Q: The site on this effector-associated domain-containing protein from an unclassified Streptomyces is mostly helical, with nonpolar side chains lying beside acidic ones. How can a nanobody cover the greasy parts while satisfying the polar groups?

The target sequence is: MDDRDDDPSLRRGRGRPDHEWQRVVVQALTASPVLADRSARAMLVELVGDVLGRPVHLREQATVPLQFLELVRFCVREDGGLPALAHAVRTVAGDGLTADTVGEQVRKFLEAVAPGRAGER

The starting nanobody is: EVQLVESGGGLVQPGGSLRLSCAASDYLFNLLAIGWYRQAPGKGREFVAAISRSSITSYADSVKGRFTISRDNSKNTVYLQMNSLRAEDTAVYYCAAPRRRRYDTYYWGQGTQVTVSS

The predicted pose of the binder on its target:
């Protein structure tokens, strides 16, 4: 039967863009002085849902970076989720390095995946 | 379209207090998160405080314990109570809200000047 050792998709993860950009986003969120506050993080999640027009429910995670990763992964799966995340971060944390980093990473990711198609705008 | 109007700024001595108001023109106000931001001359706009639709609050470290944000949905107004004011709090204060379903724009007020001078 098949052998997973030969799966090209597992081998072809050059720099594994999905992991690297998510790590950069999580690091930027974790470094935010405003988002060090638990209330600010709760506000961020609520605002993502408000921007999406539907509630966001995340499982509790053991650490703050893992909780941010859970939010990022939720937003990857939701239509419009990553733009909503970038918008919410700028609202809660203000203009500055955190919001700019998150916004840039989201834009680059969306350009990379959407087109195949979606480079079309 | 939502319009936001700040008021309550002025000149105050160090240690004094001011209460800023951010009044919204749209009756969908109770669906908005509202933030306060400030900009001193020659500097970028920095986050001060925000209050979510459900009244969750967040503060910049520099104002924690001195500033309190609150909202009164019956008056479509968010307040920023500023106590123990310092010279470094001198700035134009803006309120802003993210637009629903528009991921790249905000409603901004015109700003209100706060000057803390001995």
């Amino acid at each position: 039967m098949d052998d997973r050792d030969d799966d090209p998709s597992l081998r072809r993860g050059r720099g594994r863009p999905d992991h690297e950009w998510q790590r950069v986003v999580v690091q930027a969120l974790t470094a935010s002085p405003v988002l060090a506050d638990r209330s600010a993080r709760a506000m961020l999640v609520e605002l993502v849902g408000d921007v999406l027009g539907r509630p966001v429910h995340l499982r509790e995670q053991a650490t703050v970076p893992l909780q941010f990763l859970e939010l990022v992964r939720f937003c990857v799966r939701e239509d419009g989720g990553l733009p909503a995340l970038a918008h919410a971060v700028r609202t809660v944390a203000g203009d500055g390095l955190t919001a700019d980093t998150v916004g840039e990473q989201v834009r680059k990711f969306l350009e990379a995946v959407a087109p195949g198609r979606a480079g079309e705008r | 379209e939502v319009q936001l109007v700040e008021s309550g700024g002025g000149l105050v001595q160090p240690g004094g207090s001011l209460r800023l108001s951010c009044a919204a023109s749209d009756y969908l106000f109770n669906l908005l998160a509202i933030g306060w931001y400030r900009q001193a001359p020659g500097k970028g706009r920095e986050f001060v405080a925000a209050i979510s639709r459900s009244s969750i609050t967040s503060y910049a470290d520099s104002v924690k314990g001195r500033f309190t944000i609150s909202r009164d949905n019956s008056k479509n107004t968010v307040y920023l109570q500023m106590n123990s004011l310092r010279a470094e709090d001198t700035a134009v204060y803006y309120c802003a809200a993210p637009r629903r379903r528009r991921y790249d724009t905000y409603y901004w007020g015109q700003g209100t000047q706060v000057t803390v001078s001995s």

A: We can follow its swaps, numbering each chain sequentially rather than by an antibody scheme. Every structure and change in binding here is a prediction, not a measurement.

Q: In CDR2, binder S52 touches target M43 and hydrogen-bonds to E46, while binder S58 lies against target A40 and M43. Binder D104 in CDR3 grazes target H87. Is S52P/S58V/D104M a weaker or stronger partner?

A: Much weaker, the predictions suggest. No reliable pose emerges. Losing the serine hydroxyls may matter, but the swaps cannot be judged separately.

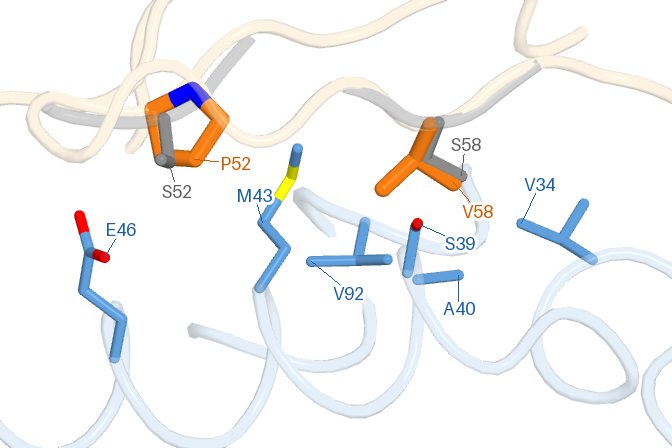
S52P and S58V laid onto the earlier pose near target M43, E46 and V92, with old side chains gray, new ones orange and target residues blue. Only one of the repeated predictions is pictured each time, with dashes for its possible hydrogen bonds; the description keeps to bonds found in a majority of the models.

Q: Binder I56 rests on target S39, A42 and M43. Is I56H likely to strengthen binding?

A: Yes, likely by a lot, and it becomes the running best. Histidine keeps the A42 and M43 contacts, while the backbone of binder T57 gains hydrogen bonds to target S39 and A40. Removing the branched isoleucine may let the backbones approach.

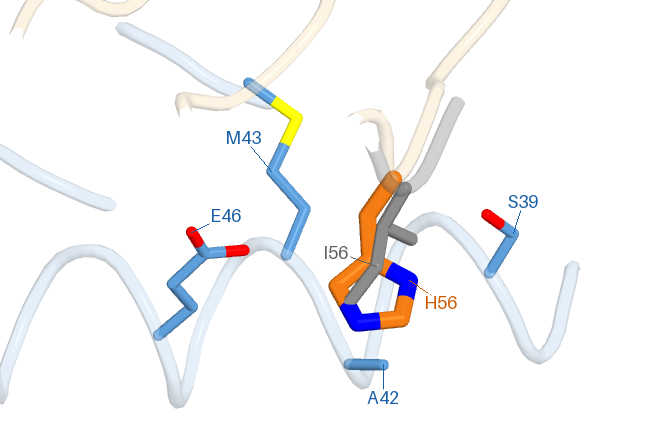
I56H beside target S39, A42, M43 and E46.

Q: Binder S52 bonds to target E46, binder H56 covers target A42 and M43, and binder Y103 contacts target V51, P83 and H87. Does S52D/H56A/Y103Q improve binding, or is it a liability?

A: It's a large predicted liability, with no dependable pose. Aspartate could repel target E46, and the other swaps remove rings from the interface, but the cause is uncertain.

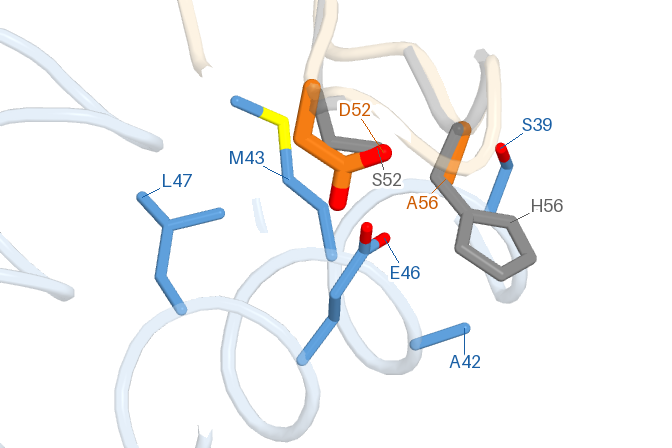
S52D and H56A laid onto the earlier pose near target A42, M43 and E46.

Q: Binder R53 forms salt bridges with target E46 and D50, and binder Y59 brushes target V34. Following R53Y/Y59K, how does the candidate compare with the running best?

A: It is predicted to bind far worse. Tyrosine only skims target E46, and lysine stays marginal at V34. Losing the positive charge beside those carboxylates is the likelier cause.

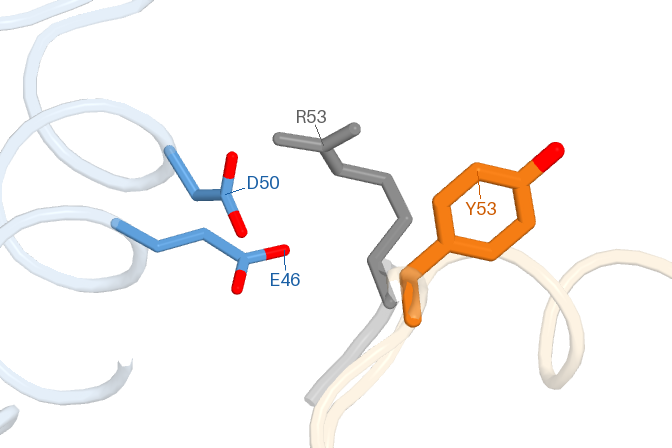
R53Y near target E46 and D50.

Q: Binder H56 sits on target A42 and M43, and binder Y106 hydrogen-bonds to target T91. Is H56I/Y106D a weaker or stronger partner?

A: Far weaker, as modelled. Aspartate bonds to target H87 instead of T91. With isoleucine back, binder T57 loses its backbone bonds, which fits the earlier inference, although either swap could contribute.

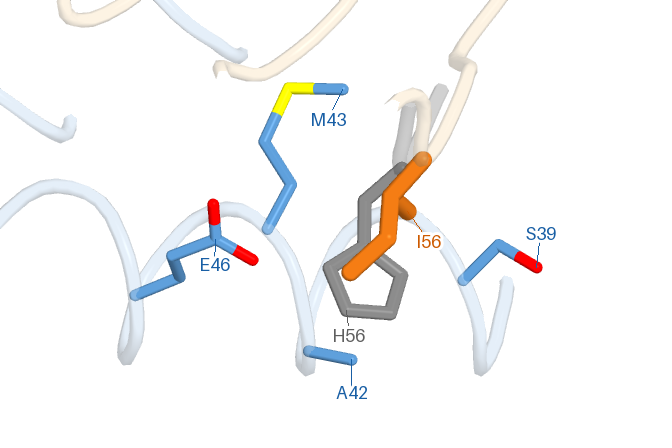
H56I beside target S39, A42 and M43.

Q: Binder Y59 has only that glancing contact with target V34. Is Y59F likely to strengthen binding?

A: No, it is predicted to be neutral and is not kept. Phenylalanine is equally peripheral, so the hydroxyl seems dispensable.

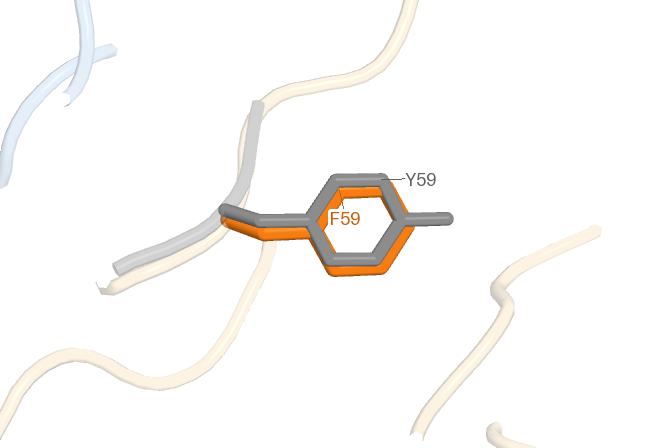
Y59F, with no target residue close enough to draw.

Q: Binder H56 touches target A42 and M43, binder T57 bonds through its backbone to target S39 and A40, and binder Y106 bonds to target T91. Does H56N/T57I/Y106M improve binding, or is it a liability?

A: It's a serious liability in the predictions. Asparagine adds a hydrogen bond to target E46 and isoleucine preserves the backbone bonds, but methionine hardly reaches target H87 or T91. The missing tyrosine is a plausible cause.

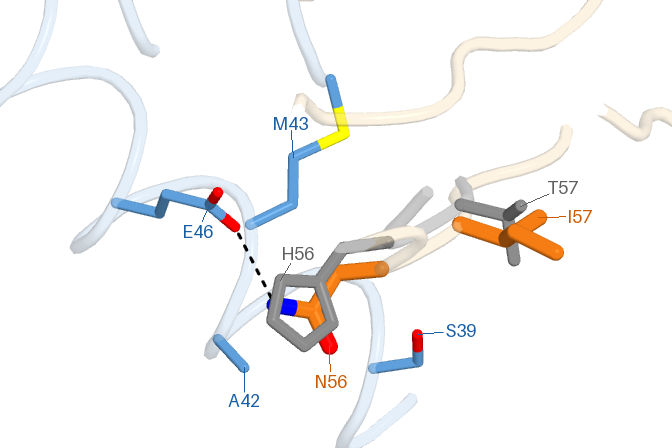
H56N and T57I near target S39, A42, M43 and E46.

Q: Binder H56 still lies on target A42 and M43, while binder R102 has no lasting contact. Following H56N/R102D, how does the candidate compare?

A: It is predicted to bind better and becomes the running best. Asparagine keeps those contacts and bonds to target E46, a natural partner for an amide donor. Binder D102 makes no steady contact, yet may share the credit. The previous loss now points toward T57I or Y106M.

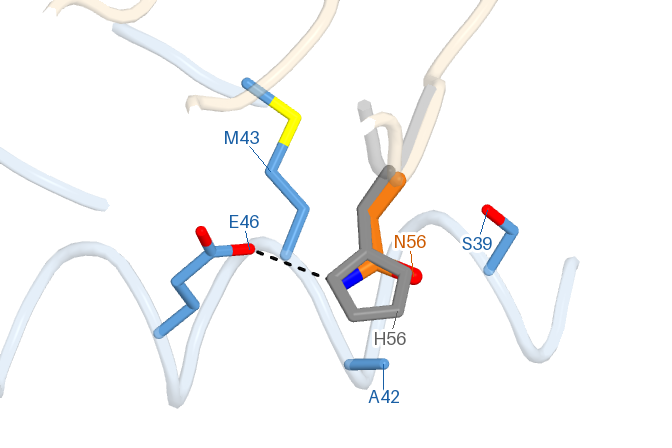
H56N beside target A42, M43 and E46.

Q: Binder N30 and I34 in CDR1 have no steady contacts. Binder S58 now touches target A40 and V92, bonding to the V92 backbone. Is N30S/I34T/S58A a weaker or stronger partner?

A: Much weaker, by prediction. Alanine retains only target A40, and binder K64 loses a salt bridge to target D37. The missing hydroxyl may be responsible, though the CDR1 swaps, still out of contact, could disturb the fold.

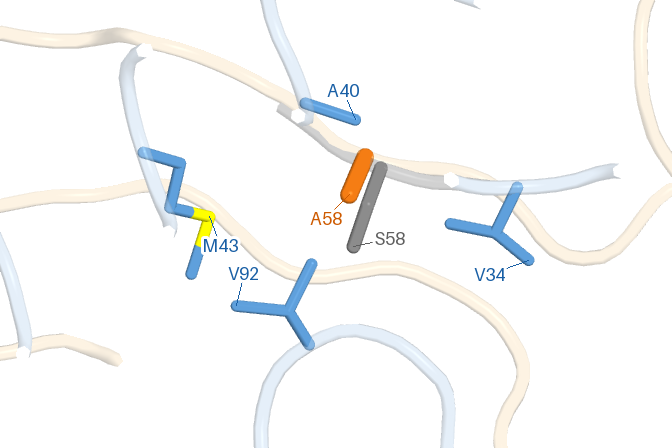
S58A near target A40, M43 and V92.

Q: Binder P98 in CDR3 rests on target H87, while binder F29 and R99 make no lasting contacts. Is F29S/P98A/R99G likely to strengthen binding?

A: Yes, likely, and all three enter the running best. Binder A98 settles on target T91, the backbone of binder G99 bonds to target H87, and binder L32 gains target L47 and V51. Binder S29 stays out of contact. A more pliable CDR3 may fit better, but no swap is isolated.

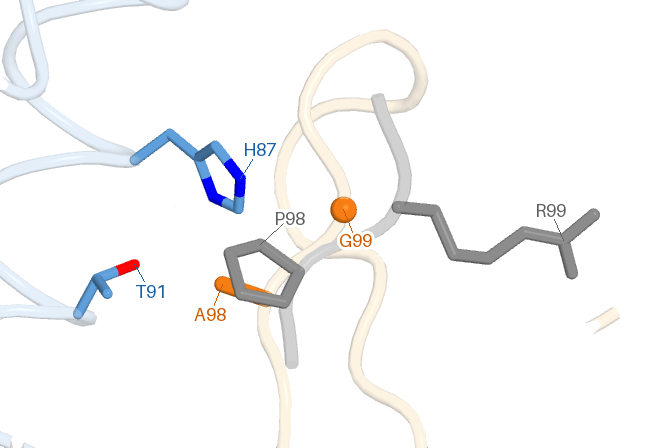
P98A and R99G beside target H87 and T91.

Q: Binder S52 still meets target M43 and E46, and the backbone of binder D104 now bonds to target H87. Does S52T/D104E improve binding, or is it a liability?

A: It's a major predicted liability, leaving no trustworthy pose. Threonine keeps a hydroxyl, so its extra methyl may crowd the site, although the longer glutamate could also be responsible.

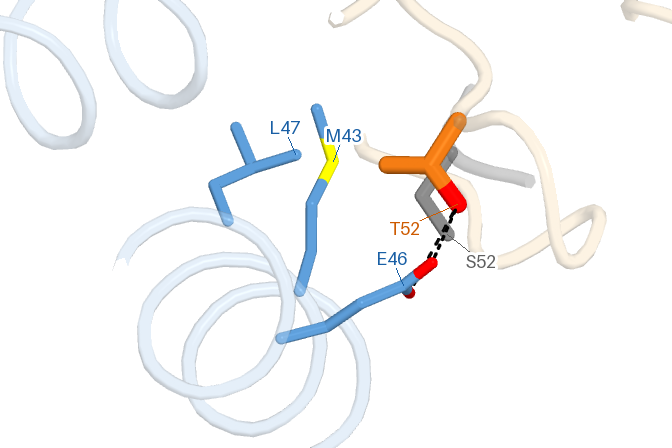
S52T near target M43, E46 and L47.

Q: Binder Y59 skims target V34, and binder T105 skims target H87. Following Y59F/T105H, how does the candidate compare?

A: It is expected to bind comparably, so the running best stays. Phenylalanine remains marginal and histidine finds no steady partner, suggesting that neither position bears much load.

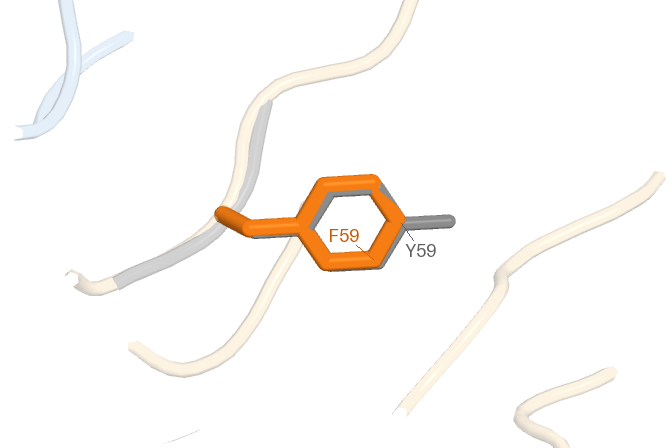
Y59F, with no target residue near enough to show.

Q: Beyond those light contacts, binder Y106 lies against target H87 and R90 and hydrogen-bonds to T91. Is Y59L/T105L/Y106W a weaker or stronger partner?

A: Apparently neither, in the predictions, and it is not kept. The leucines contribute little contact, and tryptophan only brushes target H87, R90 and T91. The contacts don't explain this tolerance, but the tyrosine's hydrogen bonds seem not to be essential.

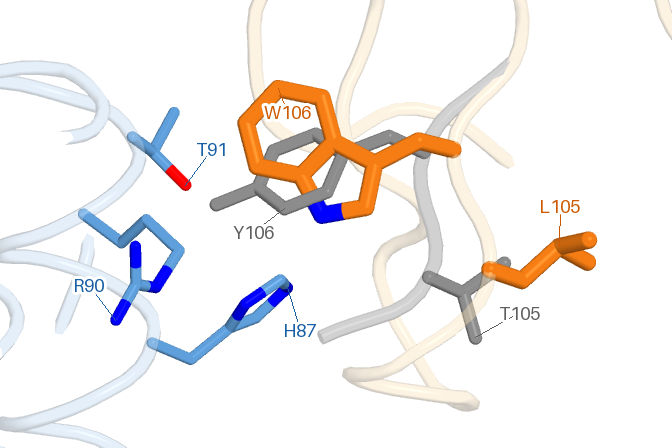
T105L and Y106W near target H87, R90 and T91.

Q: Binder S58 sits between target A40 and V92, bonding to the V92 backbone. Is S58L likely to strengthen binding?

A: No, it probably weakens it greatly. Leucine contacts target S39, A40 and M43 but cannot make that bond, and binder framework residue F47 loses target V34, A93 and G94. The added bulk may pry this edge apart.

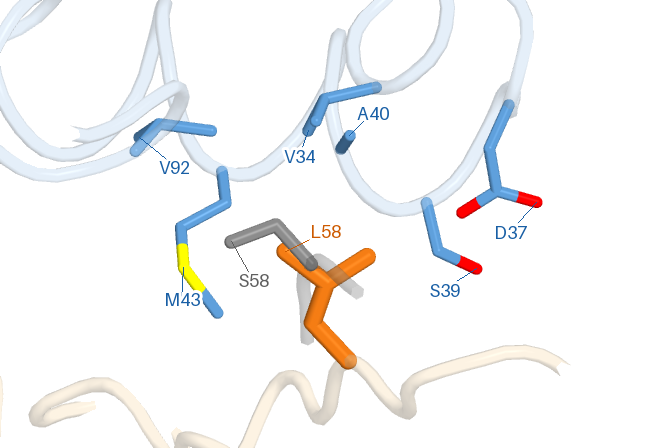
S58L among target V34, S39, A40, M43 and V92.

Q: Binder A98 rests on target T91. Does A98G improve binding, or is it a liability?

A: It's a large computed liability. Glycine loses target T91 and only grazes H87. The methyl probably fills a small space, and glycine beside binder G99 may leave the loop too loose.

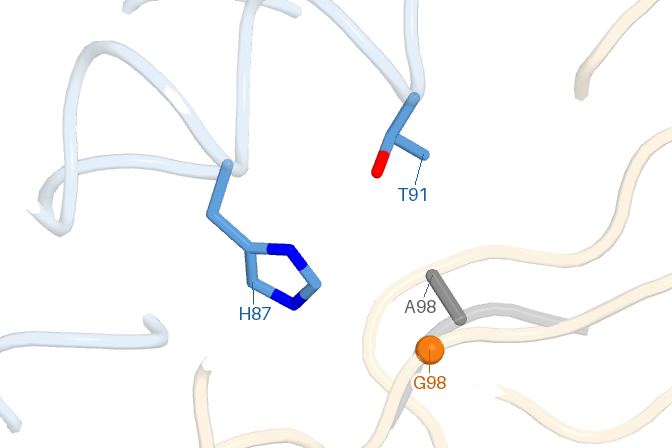
A98G near target H87 and T91.

Q: Binder A33 lightly touches target M43, L47 and T91, while binder Y106 engages target H87, R90 and T91. Following A33V/Y106L, how does the candidate compare?

A: It is predicted to bind far worse. Valine presses on target M43 and T91, but leucine has no steady contact, and binder A98 and G99 lose their hold. Crowding by valine or loss of the aromatic ring could displace CDR3.

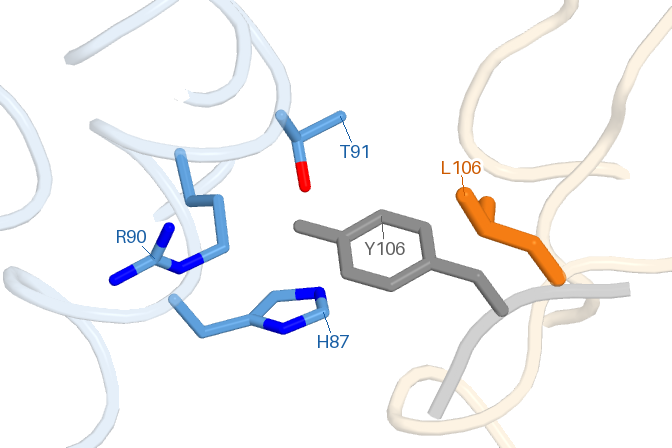
Y106L near target H87, R90 and T91.

Q: Binder S58 bonds to the target V92 backbone, and binder Y103 covers target V51, P83 and H87. Is S58G/Y103H a weaker or stronger partner?

A: Far weaker, as computed. Histidine keeps the tyrosine's partners and adds a backbone bond to target H87, whereas glycine loses the V92 bond and scarcely touches anything. That makes S58G the likelier cause.

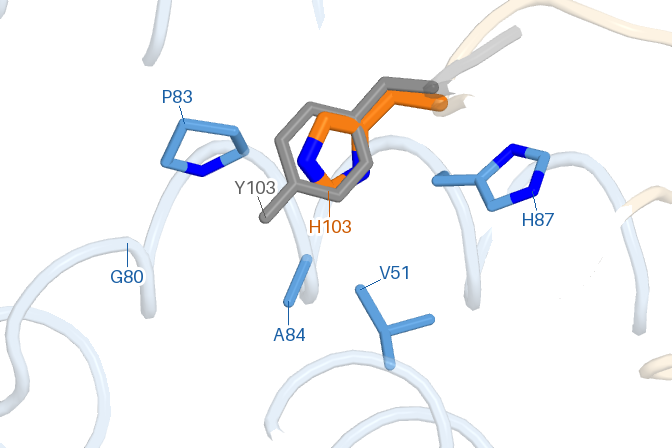
Y103H near target V51, P83 and H87.

Q: Binder A50 grazes target M43 and T91, while binder S52 and N56 both touch target M43 and bond to E46. Is A50L/S52A/N56Y likely to strengthen binding?

A: No, it probably weakens it sharply. Leucine contacts target M43, T91 and V92, and the other new side chains still touch M43, but neither bonds to E46. Extra nonpolar contact seems a poor trade for leaving that carboxylate short of donors.

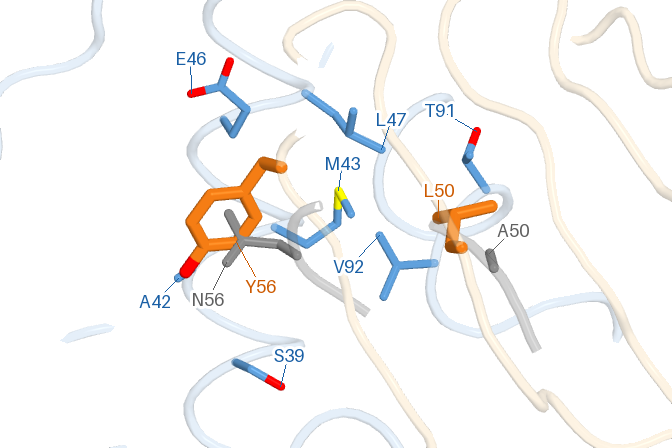
A50L and N56Y near target M43, E46, T91 and V92.

Q: Binder T105 just brushes target H87. Does T105Y improve binding, or is it a liability?

A: Neither; it's predicted to be neutral and is not kept. Tyrosine finds no steady contact, so this side chain probably points away from the site.

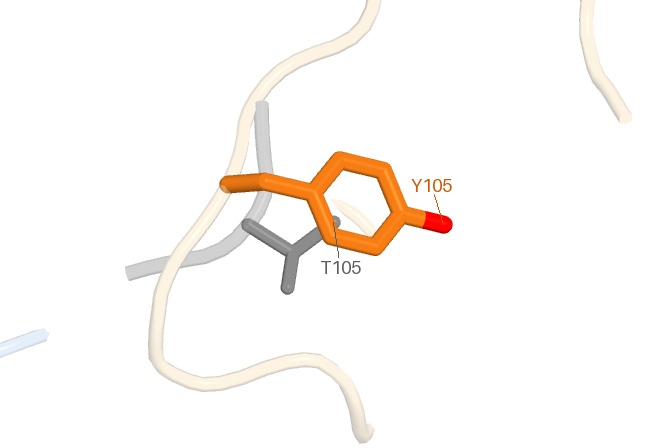
T105Y, with no target residue within drawing range.

Q: Which design comes out best overall?

A: The one carrying F29S/I56N/P98A/R99G/R102D, with position 56 changed by way of histidine. It has a confidently modelled interface and is predicted to bind far better than the start.

Its sequence is: EVQLVESGGGLVQPGGSLRLSCAASDYLSNLLAIGWYRQAPGKGREFVAAISRSSNTSYADSVKGRFTISRDNSKNTVYLQMNSLRAEDTAVYYCAAAGRRDYDTYYWGQGTQVTVSS

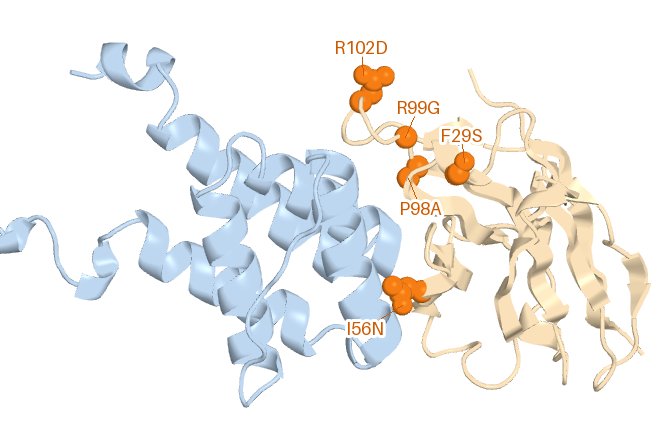
The final complex, with the target pale blue, the binder pale orange and side chains that differ from the start as orange spheres.

Q: What does this target want from a binder?

A: Around target M43 and E46, the predictions favor compact hydrogen-bond donors, namely binder S52, S54 and N56, with binder R53 pairing with target D50. They favor serine at binder 58 for the target V92 backbone, beside the backbone bonds of binder T57. Binder L32 and F47 supply nonpolar cover.

Near target H87 and T91, they favor binder A98 and G99, with aromatic rings at binder 103 and 106, though the evidence for the rings comes from combined swaps. Binder 59 and 105 tolerate variety without gain.

The clearest things to avoid are leucine at binder 58, glycine at 98 and a return to isoleucine at 56. Every candidate replacing binder S52 or R53, or putting a nonaromatic residue at 106, also has much weaker predicted binding, though always alongside other swaps.